# Notes on an Arginine-Studded Site: An Antibody Fv Against an ACT Domain-Containing Protein

R25 of the target is a long, positively charged side chain on a helix, and the starting antibody crowds around it. Heavy F33 packs against it, heavy D99 forms a salt bridge with it, and the backbones of heavy S100 and D101 hydrogen-bond to it. The target is an ACT domain-containing protein from Acetoanaerobium. Beside R25 lie R24 and a greasy strip (I13, L17, V20), then strand residues E32, I33 and I35, with the loop I28, K29 and F30 nearby.

The light chain covers much of the rest. Its F31 and F32 pack on the greasy strip and I35, while K27 and Q30 hydrogen-bond to the backbones of F30 and I33. L91, L92 and L94 cover R24, I33 and the loop.

Every structure and every effect below is computed: each verdict rests on how a predictive model scores the interface, not on a laboratory measurement. Residues are numbered sequentially along each chain.

Target: MQTNVQVNLISGIDSALRAVTMLRRKGIKFYEISIYSTSLSLIIPIETESIVRAQLSKLSDIEVLVN

Starting design: VH: EVQLQQSGPELEKPGASVKISCKASGYTFTDYFINWVKQSNGKSLEWIGNIDPEDGGTSYNQKFKGRATLTVDKSSSTAYMQLKSLTSEDSAVYYCARDSDDDGYFDYWGQGTTLTVSS VL: DIQMTQSPASLSASVGETVTITCRASKNIQFFVAWYQQKQGKSPQLLVYNSNKLVEGVPSRFSGSGSGTQFSLKINSLQPEDFGSYYCQHLLELPLTFGGGTKLEIK

This is the structural model for those sequences.
Amino acid sequence: MQTNVQVNLISGIDSALRAVTMLRRKGIKFYEISIYSTSLSLIIPIETESIVRAQLSKLSDIEVLVN
Amino acid sequence: EVQLQQSGPELEKPGASVKISCKASGYTFTDYFINWVKQSNGKSLEWIGNIDPEDGGTSYNQKFKGRATLTVDKSSSTAYMQLKSLTSEDSAVYYCARDSDDDGYFDYWGQGTTLTVSS
Amino acid sequence: DIQMTQSPASLSASVGETVTITCRASKNIQFFVAWYQQKQGKSPQLLVYNSNKLVEGVPSRFSGSGSGTQFSLKINSLQPEDFGSYYCQHLLELPLTFGGGTKLEIK
Repeated sequence: MQTNVQVNLISGIDSALRAVTMLRRKGIKFYEISIYSTSLSLIIPIETESIVRAQLSKLSDIEVLVN
Repeated sequence: EVQLQQSGPELEKPGASVKISCKASGYTFTDYFINWVKQSNGKSLEWIGNIDPEDGGTSYNQKFKGRATLTVDKSSSTAYMQLKSLTSEDSAVYYCARDSDDDGYFDYWGQGTTLTVSS
Repeated sequence: DIQMTQSPASLSASVGETVTITCRASKNIQFFVAWYQQKQGKSPQLLVYNSNKLVEGVPSRFSGSGSGTQFSLKINSLQPEDFGSYYCQHLLELPLTFGGGTKLEIK
């Protein structure tokens, strides 16, 4: 089972680097990562969604979209 | 000025355990993850795991899970790696390395600790 | 696990030559690649991060390139102090893995 987490990037690619690095350090697995100039899309195991959203909420240069 | 100083060489017998230390200086210890890397035969590099010094949280390469234990002592700015149930295949040089803040690349490495396991 | 296939395993070249070392990832790792230099008897040192960003103080004759699954480290105008081993590493997800290494020997 997988889910999609959408993220707006305030500082562009650098925001995506910080987000992916934070999640990687915590051992998050990705089915797919898509990095664009102003957005990041993550396809992740559904059981990790709450942890992923909690971790990403700590970053001030991104905005995690609901749904 | 950033320095990771590892403990000295170890000689052990199969079945024993070893604990290697990595003392950090020149930066705020709790701000950066510490990674541990094994180098076999002076060539092959393998990631063992990492630890967040702030809360002690760890992640392990599955190859080492159950045998390797990573810990920190905040008061001495020291990270530790314990490896148990040693075999001759554990003979290697072991490094600690600091995870760079924003990008996660290993920007500073300890000098390495040689472990020899002989029967 | 993501595998990093590094080639060549060893390389002999003369001072002044240009050499290229390559790594192939088993999965799209975007640009999450680092390159390390390890001189004999020493610990690895970071040369390149994010595929093509040179660490401050590293000579400009070093350059990294690539994205997705194919990556390269190029050394222009090889110098005697460049002899040693080179490793790529992916940093997309855990476990982190390294290429098998390239031993660069100066003729």

## Heavy G to Y at position 104

Heavy G104 sits in the third heavy CDR loop, where it only grazes target T21, R24 and R25. The substitution puts a large aromatic side chain there.

The predicted effect is strongly negative, and the starting design remains the current lead. The model finds no dependable placement for Y104, so there are no new contacts to read. A likely reason is that a bulky ring is hard to fit where glycine had no side chain at all.

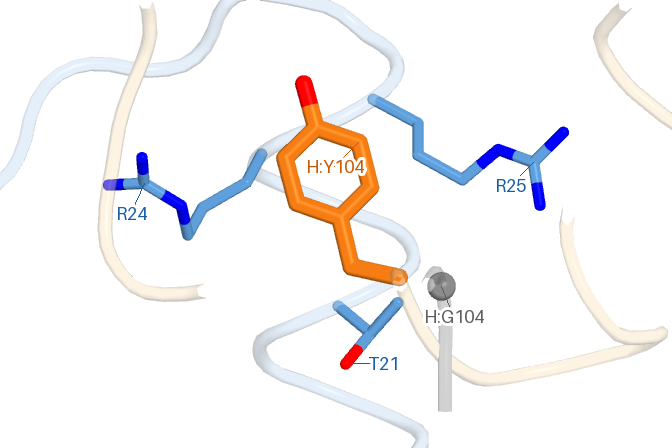
Heavy G to Y at position 104, near target T21, R24 and R25; the old side chain is gray, the new one orange and the target's residues blue. Only one of the repeated predictions is pictured each time, with dashes for its possible hydrogen bonds; the description keeps to bonds found in a majority of the models.

## Heavy D to S at 99, light N to D at 52, light E to Q at 93

Heavy D99 holds the salt bridge with target R25. Light N52, in the second light CDR, has no steady target contact. Light E93, in the third, lightly touches R24, I28, K29 and F30.

This variant is far inferior by the score, and the lead stays unchanged. None of the three new residues is placed reliably. Two of the substitutions remove negative charge facing a positively charged site, which probably hurts, but the three changes cannot be separated.

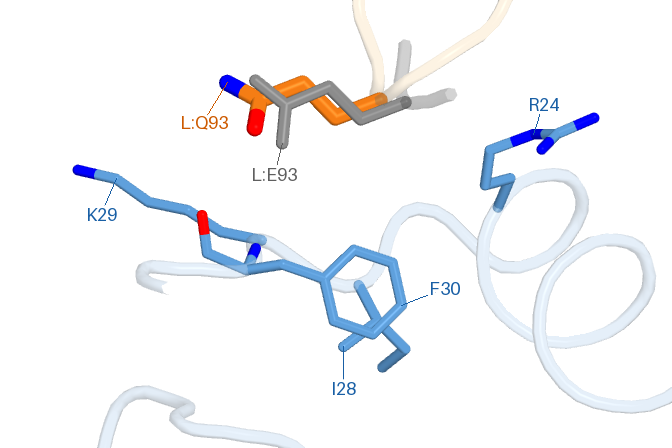
Light E to Q at position 93, with target R24, I28, K29 and F30.

## Heavy G to F at 104, light L to P at 94

Position 104 receives another aromatic side chain, this time without tyrosine's hydroxyl. Light L94, in the third light CDR, packs on target R24 and G27, and its backbone hydrogen-bonds to K29.

Computed binding goes down sharply, so the lead is kept. Again the model offers no trustworthy interface. The ring at 104 may be too bulky, as tyrosine seemed to be, but rigid proline arrives at the same time and could share the blame.

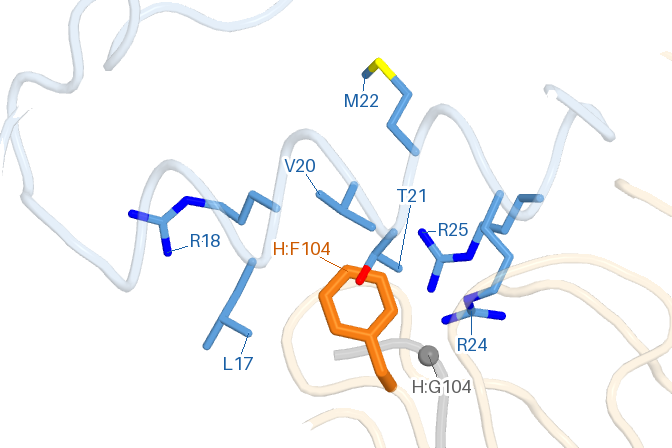
Heavy G to F at position 104, laid onto the earlier design's pose, with target L17, R18, V20, T21, M22, R24 and R25.

## Light Q to A at position 30

Light Q30 sits in the first light CDR, where its side chain hydrogen-bonds to the backbone of target I33. Alanine cannot make that bond.

The variant is nonetheless superior by the score and becomes the current lead. A30 itself makes only slight contact with I33 and I35. Around it, light N28 gains a hydrogen bond to E32, L92 packs on F30 and E93 packs on K29, while L94 loses G27. Perhaps the smaller side chain lets its neighbors settle better.

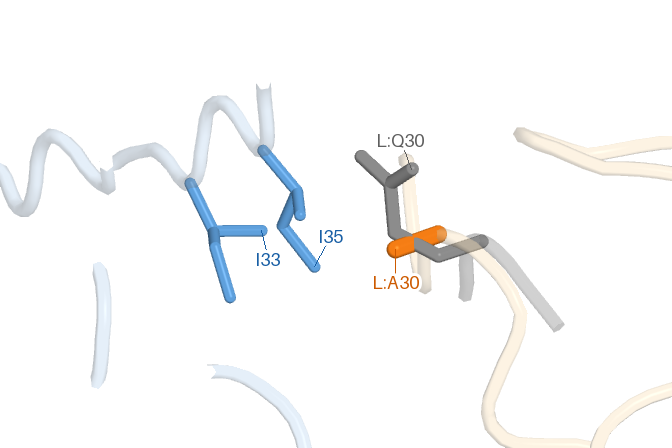
Light Q to A at position 30, with target I33 and I35.

## Heavy F to Y at 33, heavy G to M at 104

Heavy F33, in the first heavy CDR, packs on target R25; tyrosine keeps the ring and adds a hydroxyl. At 104, glycine's light touch on T21, R24 and R25 gives way to a long, flexible, greasy side chain.

This pair is predicted to bind much more weakly, and the lead with A30 stands. The whole pose shifts. Y33 still packs on R25 and gains a hydrogen bond to K26, and M104 packs on R24 and R25. Heavy D103 now forms a salt bridge with R24, but light K27 and N28 lose their hydrogen bonds to F30 and E32. Those losses may outweigh the gains.

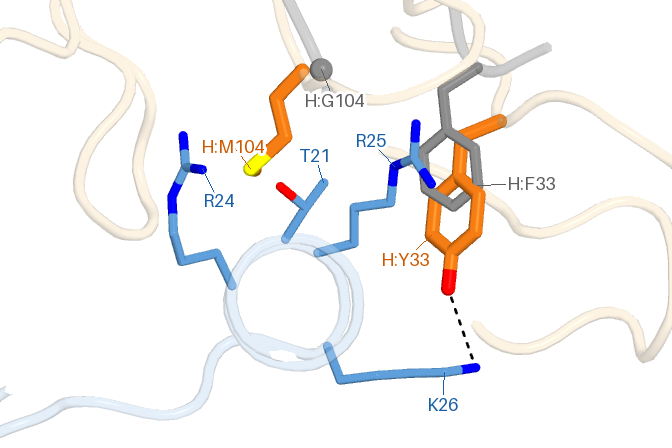
Heavy G to M at position 104 and F to Y at position 33, with target T21, R24, R25 and K26.

## Heavy F to Y at 33, heavy G to M at 104, light V to A at 55

The same heavy-chain pair returns, starting from the same contacts, joined by a trim at light V55. That residue, in the second light CDR, has no steady contact with the target.

Now predicted binding is stronger than the current lead's, and all three substitutions are carried forward. Y33 packs on R25, while M104 packs on L17 and T21. Heavy D103 packs on T21 and forms a salt bridge with R25, though S100 loses its backbone bond there. Greasy M104 plausibly suits L17 better than it suited the arginines. Only V55A separates this variant from the previous one, yet A55 touches nothing steadily, so the contacts do not explain the reversal.

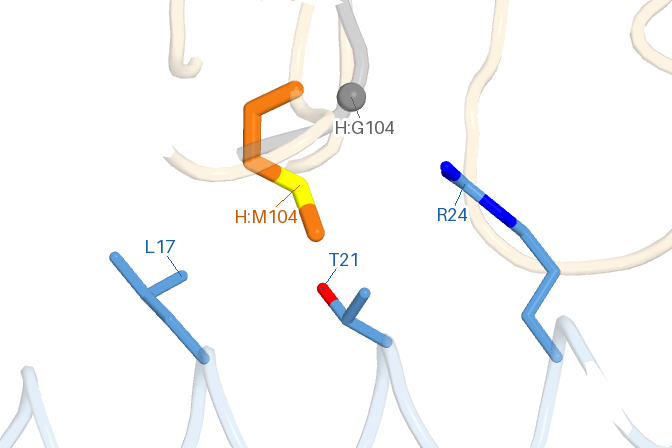
Heavy G to M at position 104, with the old binder laid onto the new pose and target L17, T21 and R24 shown.

## Light N to I at position 28

Light N28, in the first light CDR, hydrogen-bonds to target E32 and, through its side chain, to the backbone of I33. Isoleucine is greasy and cannot do either.

The variant is inferior by the score, and N28 stays in the lead. I28 merely brushes I33, and heavy M104 loses its packing on L17. The likeliest reason is the loss of polar partners for E32 and the I33 backbone.

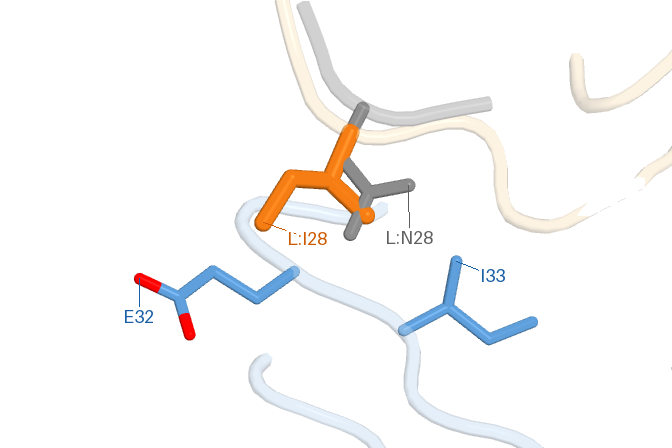
Light N to I at position 28, with target E32 and I33.

## Light L to T at 91, light L to I at 96

Both residues belong to the third light CDR and serve target R24: L91 through a backbone hydrogen bond, L96 by packing.

The predicted effect is heavily negative, and both leucines remain. No reliable contacts emerge for the replacements. Threonine is smaller and more polar than leucine, which may weaken the loop's hold, but the pair leaves the individual effects unknown.

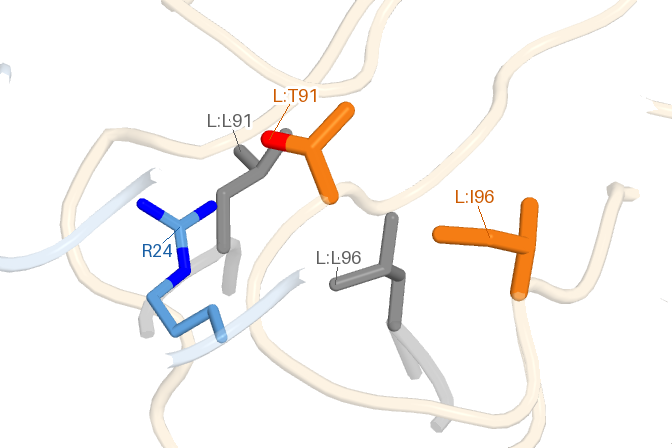
Light L to T at position 91 and L to I at position 96, with target R24.

## Heavy M to D at 104, light L to I at 92

Heavy M104 packs on target L17 and T21; aspartate would put a negative charge there, close to R24. Light L92 packs on F30 and I33, and isoleucine is similarly greasy but differently shaped.

Computed binding drops by a wide margin, so the lead does not change. On paper D104 does well: it forms a salt bridge with R24 and both hydrogen-bonds to and packs on T21. But the packing on L17 is gone, I92 no longer reaches F30, and heavy D102 and D103 lose their backbone bonds to T21 and R24. Charge is probably a poor substitute for grease beside L17, although the change at 92 may contribute.

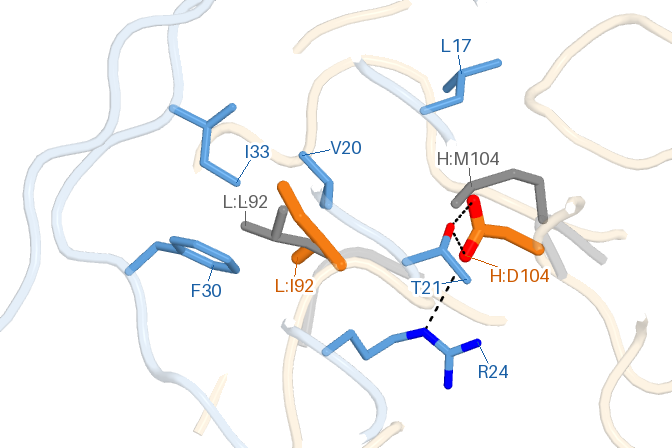
Heavy M to D at position 104 and light L to I at position 92, with target L17, V20, T21, R24, F30 and I33.

## Light E to G at position 93

In the current lead, light E93 packs on target K29, and its side chain hydrogen-bonds to the backbone of F30. Glycine removes the side chain entirely.

This variant is predicted to bind far more weakly, and E93 is retained. The model no longer settles on a credible interface. With a single substitution the inference is cleaner: losing a negative, hydrogen-bonding side chain beside K29 is probably costly.

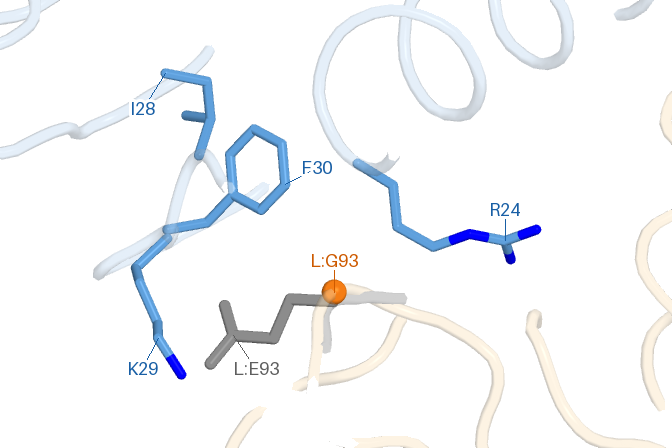
Light E to G at position 93, laid onto the earlier design's pose, with target R24, I28, K29 and F30.

## Heavy D to S at 102, heavy D to N at 103

Both residues lie in the third heavy CDR. The backbone of D102 hydrogen-bonds to target T21. D103 packs on T21, forms a salt bridge with R25 and makes a backbone bond to R24.

By the score the pair is far inferior, and both aspartates stay. The replacements have no dependable placement. Two negative charges vanish together, so the result cannot show which position matters, and the contacts do not settle it.

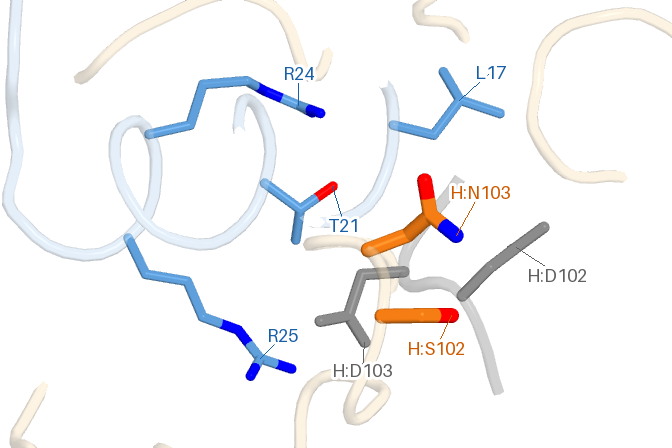
Heavy D to N at position 103 and D to S at position 102, with target L17, T21, R24 and R25.

## Light N to M at 28, light A to L at 30, light L to W at 94

Light N28 hydrogen-bonds to target E32 and the I33 backbone, A30 lies lightly against I33 and I35, and L94 packs on R24 while its backbone bonds to K29. All three receive greasy or aromatic replacements.

The predicted effect is severely negative, and the lead is untouched. No confident contacts remain to compare. Added bulk at 30 and 94 may crowd the interface, and methionine cannot replace asparagine's hydrogen bonds, but the three effects are entangled.

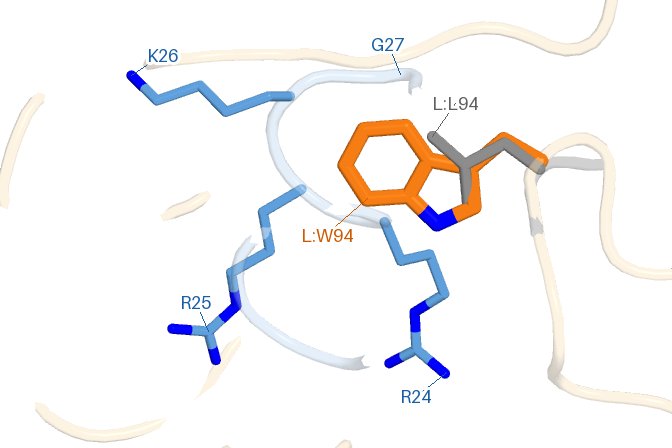
Light L to W at position 94, laid onto the earlier design's pose, with target R24, R25, K26 and G27.

## Heavy D to G at 103, light F to T at 32

Heavy D103 still has its packing on target T21, its salt bridge with R25 and its backbone bond to R24. Light F32, in the first light CDR, packs on L17, V20 and I35. Both substitutions shrink the side chain.

Computed binding goes up, and this variant becomes the current lead. G103 keeps the backbone bond to R24, while T32 has no steady contact. Heavy M104 now also packs on V20, and light A30 packs on I35. Removing bulk may let these two residues fit more closely, though the pair does not reveal which change helps.

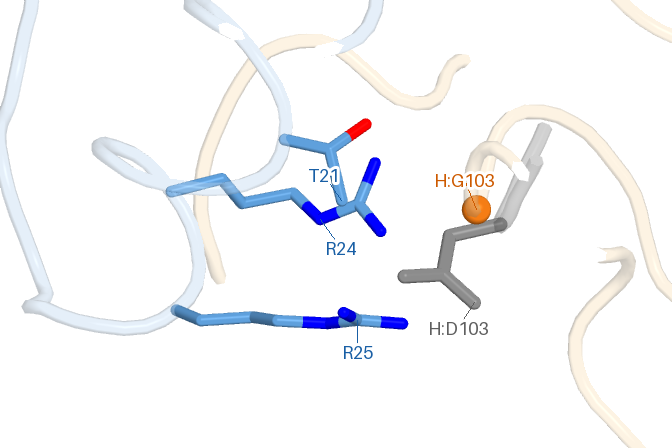
Heavy D to G at position 103, with target T21, R24 and R25.

## Heavy G to S at 103, light L to Y at 92

Heavy G103 contacts target R24 through its backbone, and light L92 packs on F30 and I33. Serine adds a small polar side chain; tyrosine adds a larger ring with a hydroxyl.

Predicted binding is much weaker, and neither change is kept. The modelled interface loses its certainty. Tyrosine may be too large or too polar for leucine's place against F30 and I33, but serine's part is unresolved.

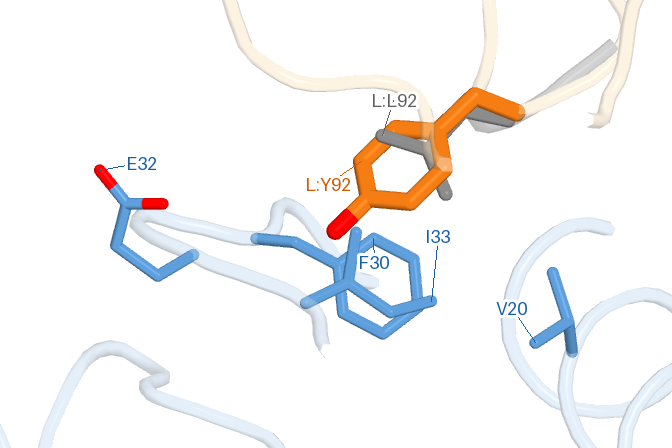
Light L to Y at position 92, laid onto the earlier design's pose, with target V20, F30, E32 and I33.

## Light A to I at position 30

Light A30 now packs on target I35. Isoleucine offers more greasy surface to a greasy neighbor.

Even so, the variant is far inferior by the score, and A30 remains. The model gives no reliable placement for I30. Since this substitution stands alone, crowding by the larger side chain is a reasonable inference.

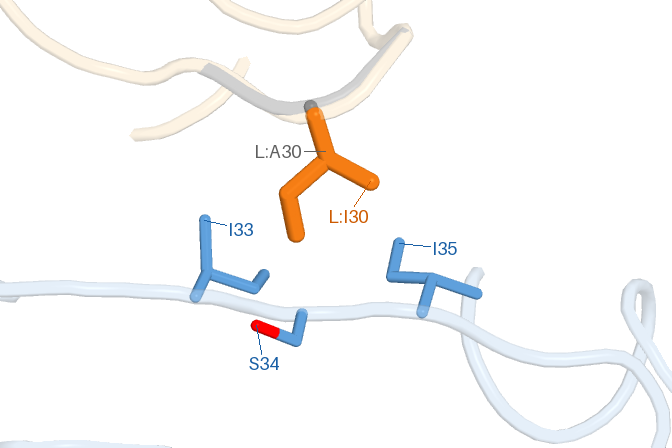
Light A to I at position 30, laid onto the earlier design's pose, with target I33, S34 and I35.

## The overall best design

The best design is the variant that introduced heavy G103 and light T32. It also carries heavy Y33 and M104 and light A30 and A55. Against the starting design, it is predicted to bind far more tightly, with a confidently modelled interface.

Final design: VH: EVQLQQSGPELEKPGASVKISCKASGYTFTDYYINWVKQSNGKSLEWIGNIDPEDGGTSYNQKFKGRATLTVDKSSSTAYMQLKSLTSEDSAVYYCARDSDDGMYFDYWGQGTTLTVSS VL: DIQMTQSPASLSASVGETVTITCRASKNIAFTVAWYQQKQGKSPQLLVYNSNKLAEGVPSRFSGSGSGTQFSLKINSLQPEDFGSYYCQHLLELPLTFGGGTKLEIK

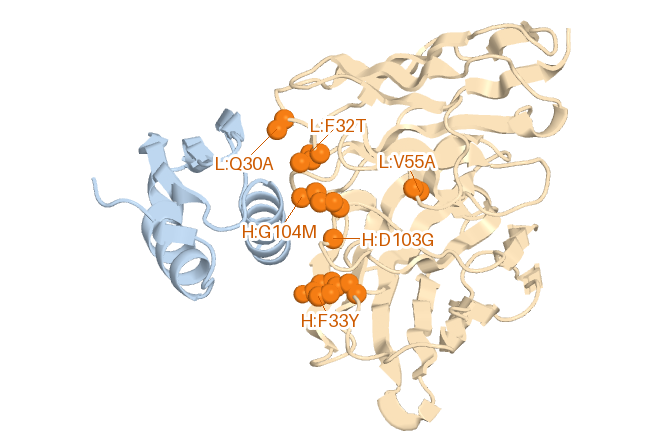
The whole final complex, with the target pale blue, the binder pale orange and the side chains that differ from the start as orange spheres.

## What this target wants from a binder

The predictions favor a negative charge opposite the arginines, greasy packing along the helix and polar contacts at the E32 edge. Heavy D99 supplies the salt bridge with R25, and heavy Y33 packs on that same arginine. The one variant that removes D99 fails badly, though in company with other changes. The D103 salt bridge appears dispensable, at least when light F32 is also trimmed.

At heavy 104, a flexible, greasy methionine reaching L17 and V20 is favored, but its success came in combination. Aromatic rings there score badly, as does aspartate despite its salt bridge, so a new charged contact is no guarantee of a better interface.

On the light chain, the clearest lessons come from single substitutions: keep a small residue at 30, a hydrogen-bonding asparagine at 28 and glutamate at 93. Leucines at 91, 92, 94 and 96 look well suited to R24, F30 and I33, though every change to them was tested alongside others. Light F31, never varied, packs on I13, L17 and I35, and light K27 bonds to the F30 backbone; both are sensible to keep.

What to avoid, on these predictions, is extra bulk at light 30, loss of polar groups at light 28 and 93, and rings at heavy 104.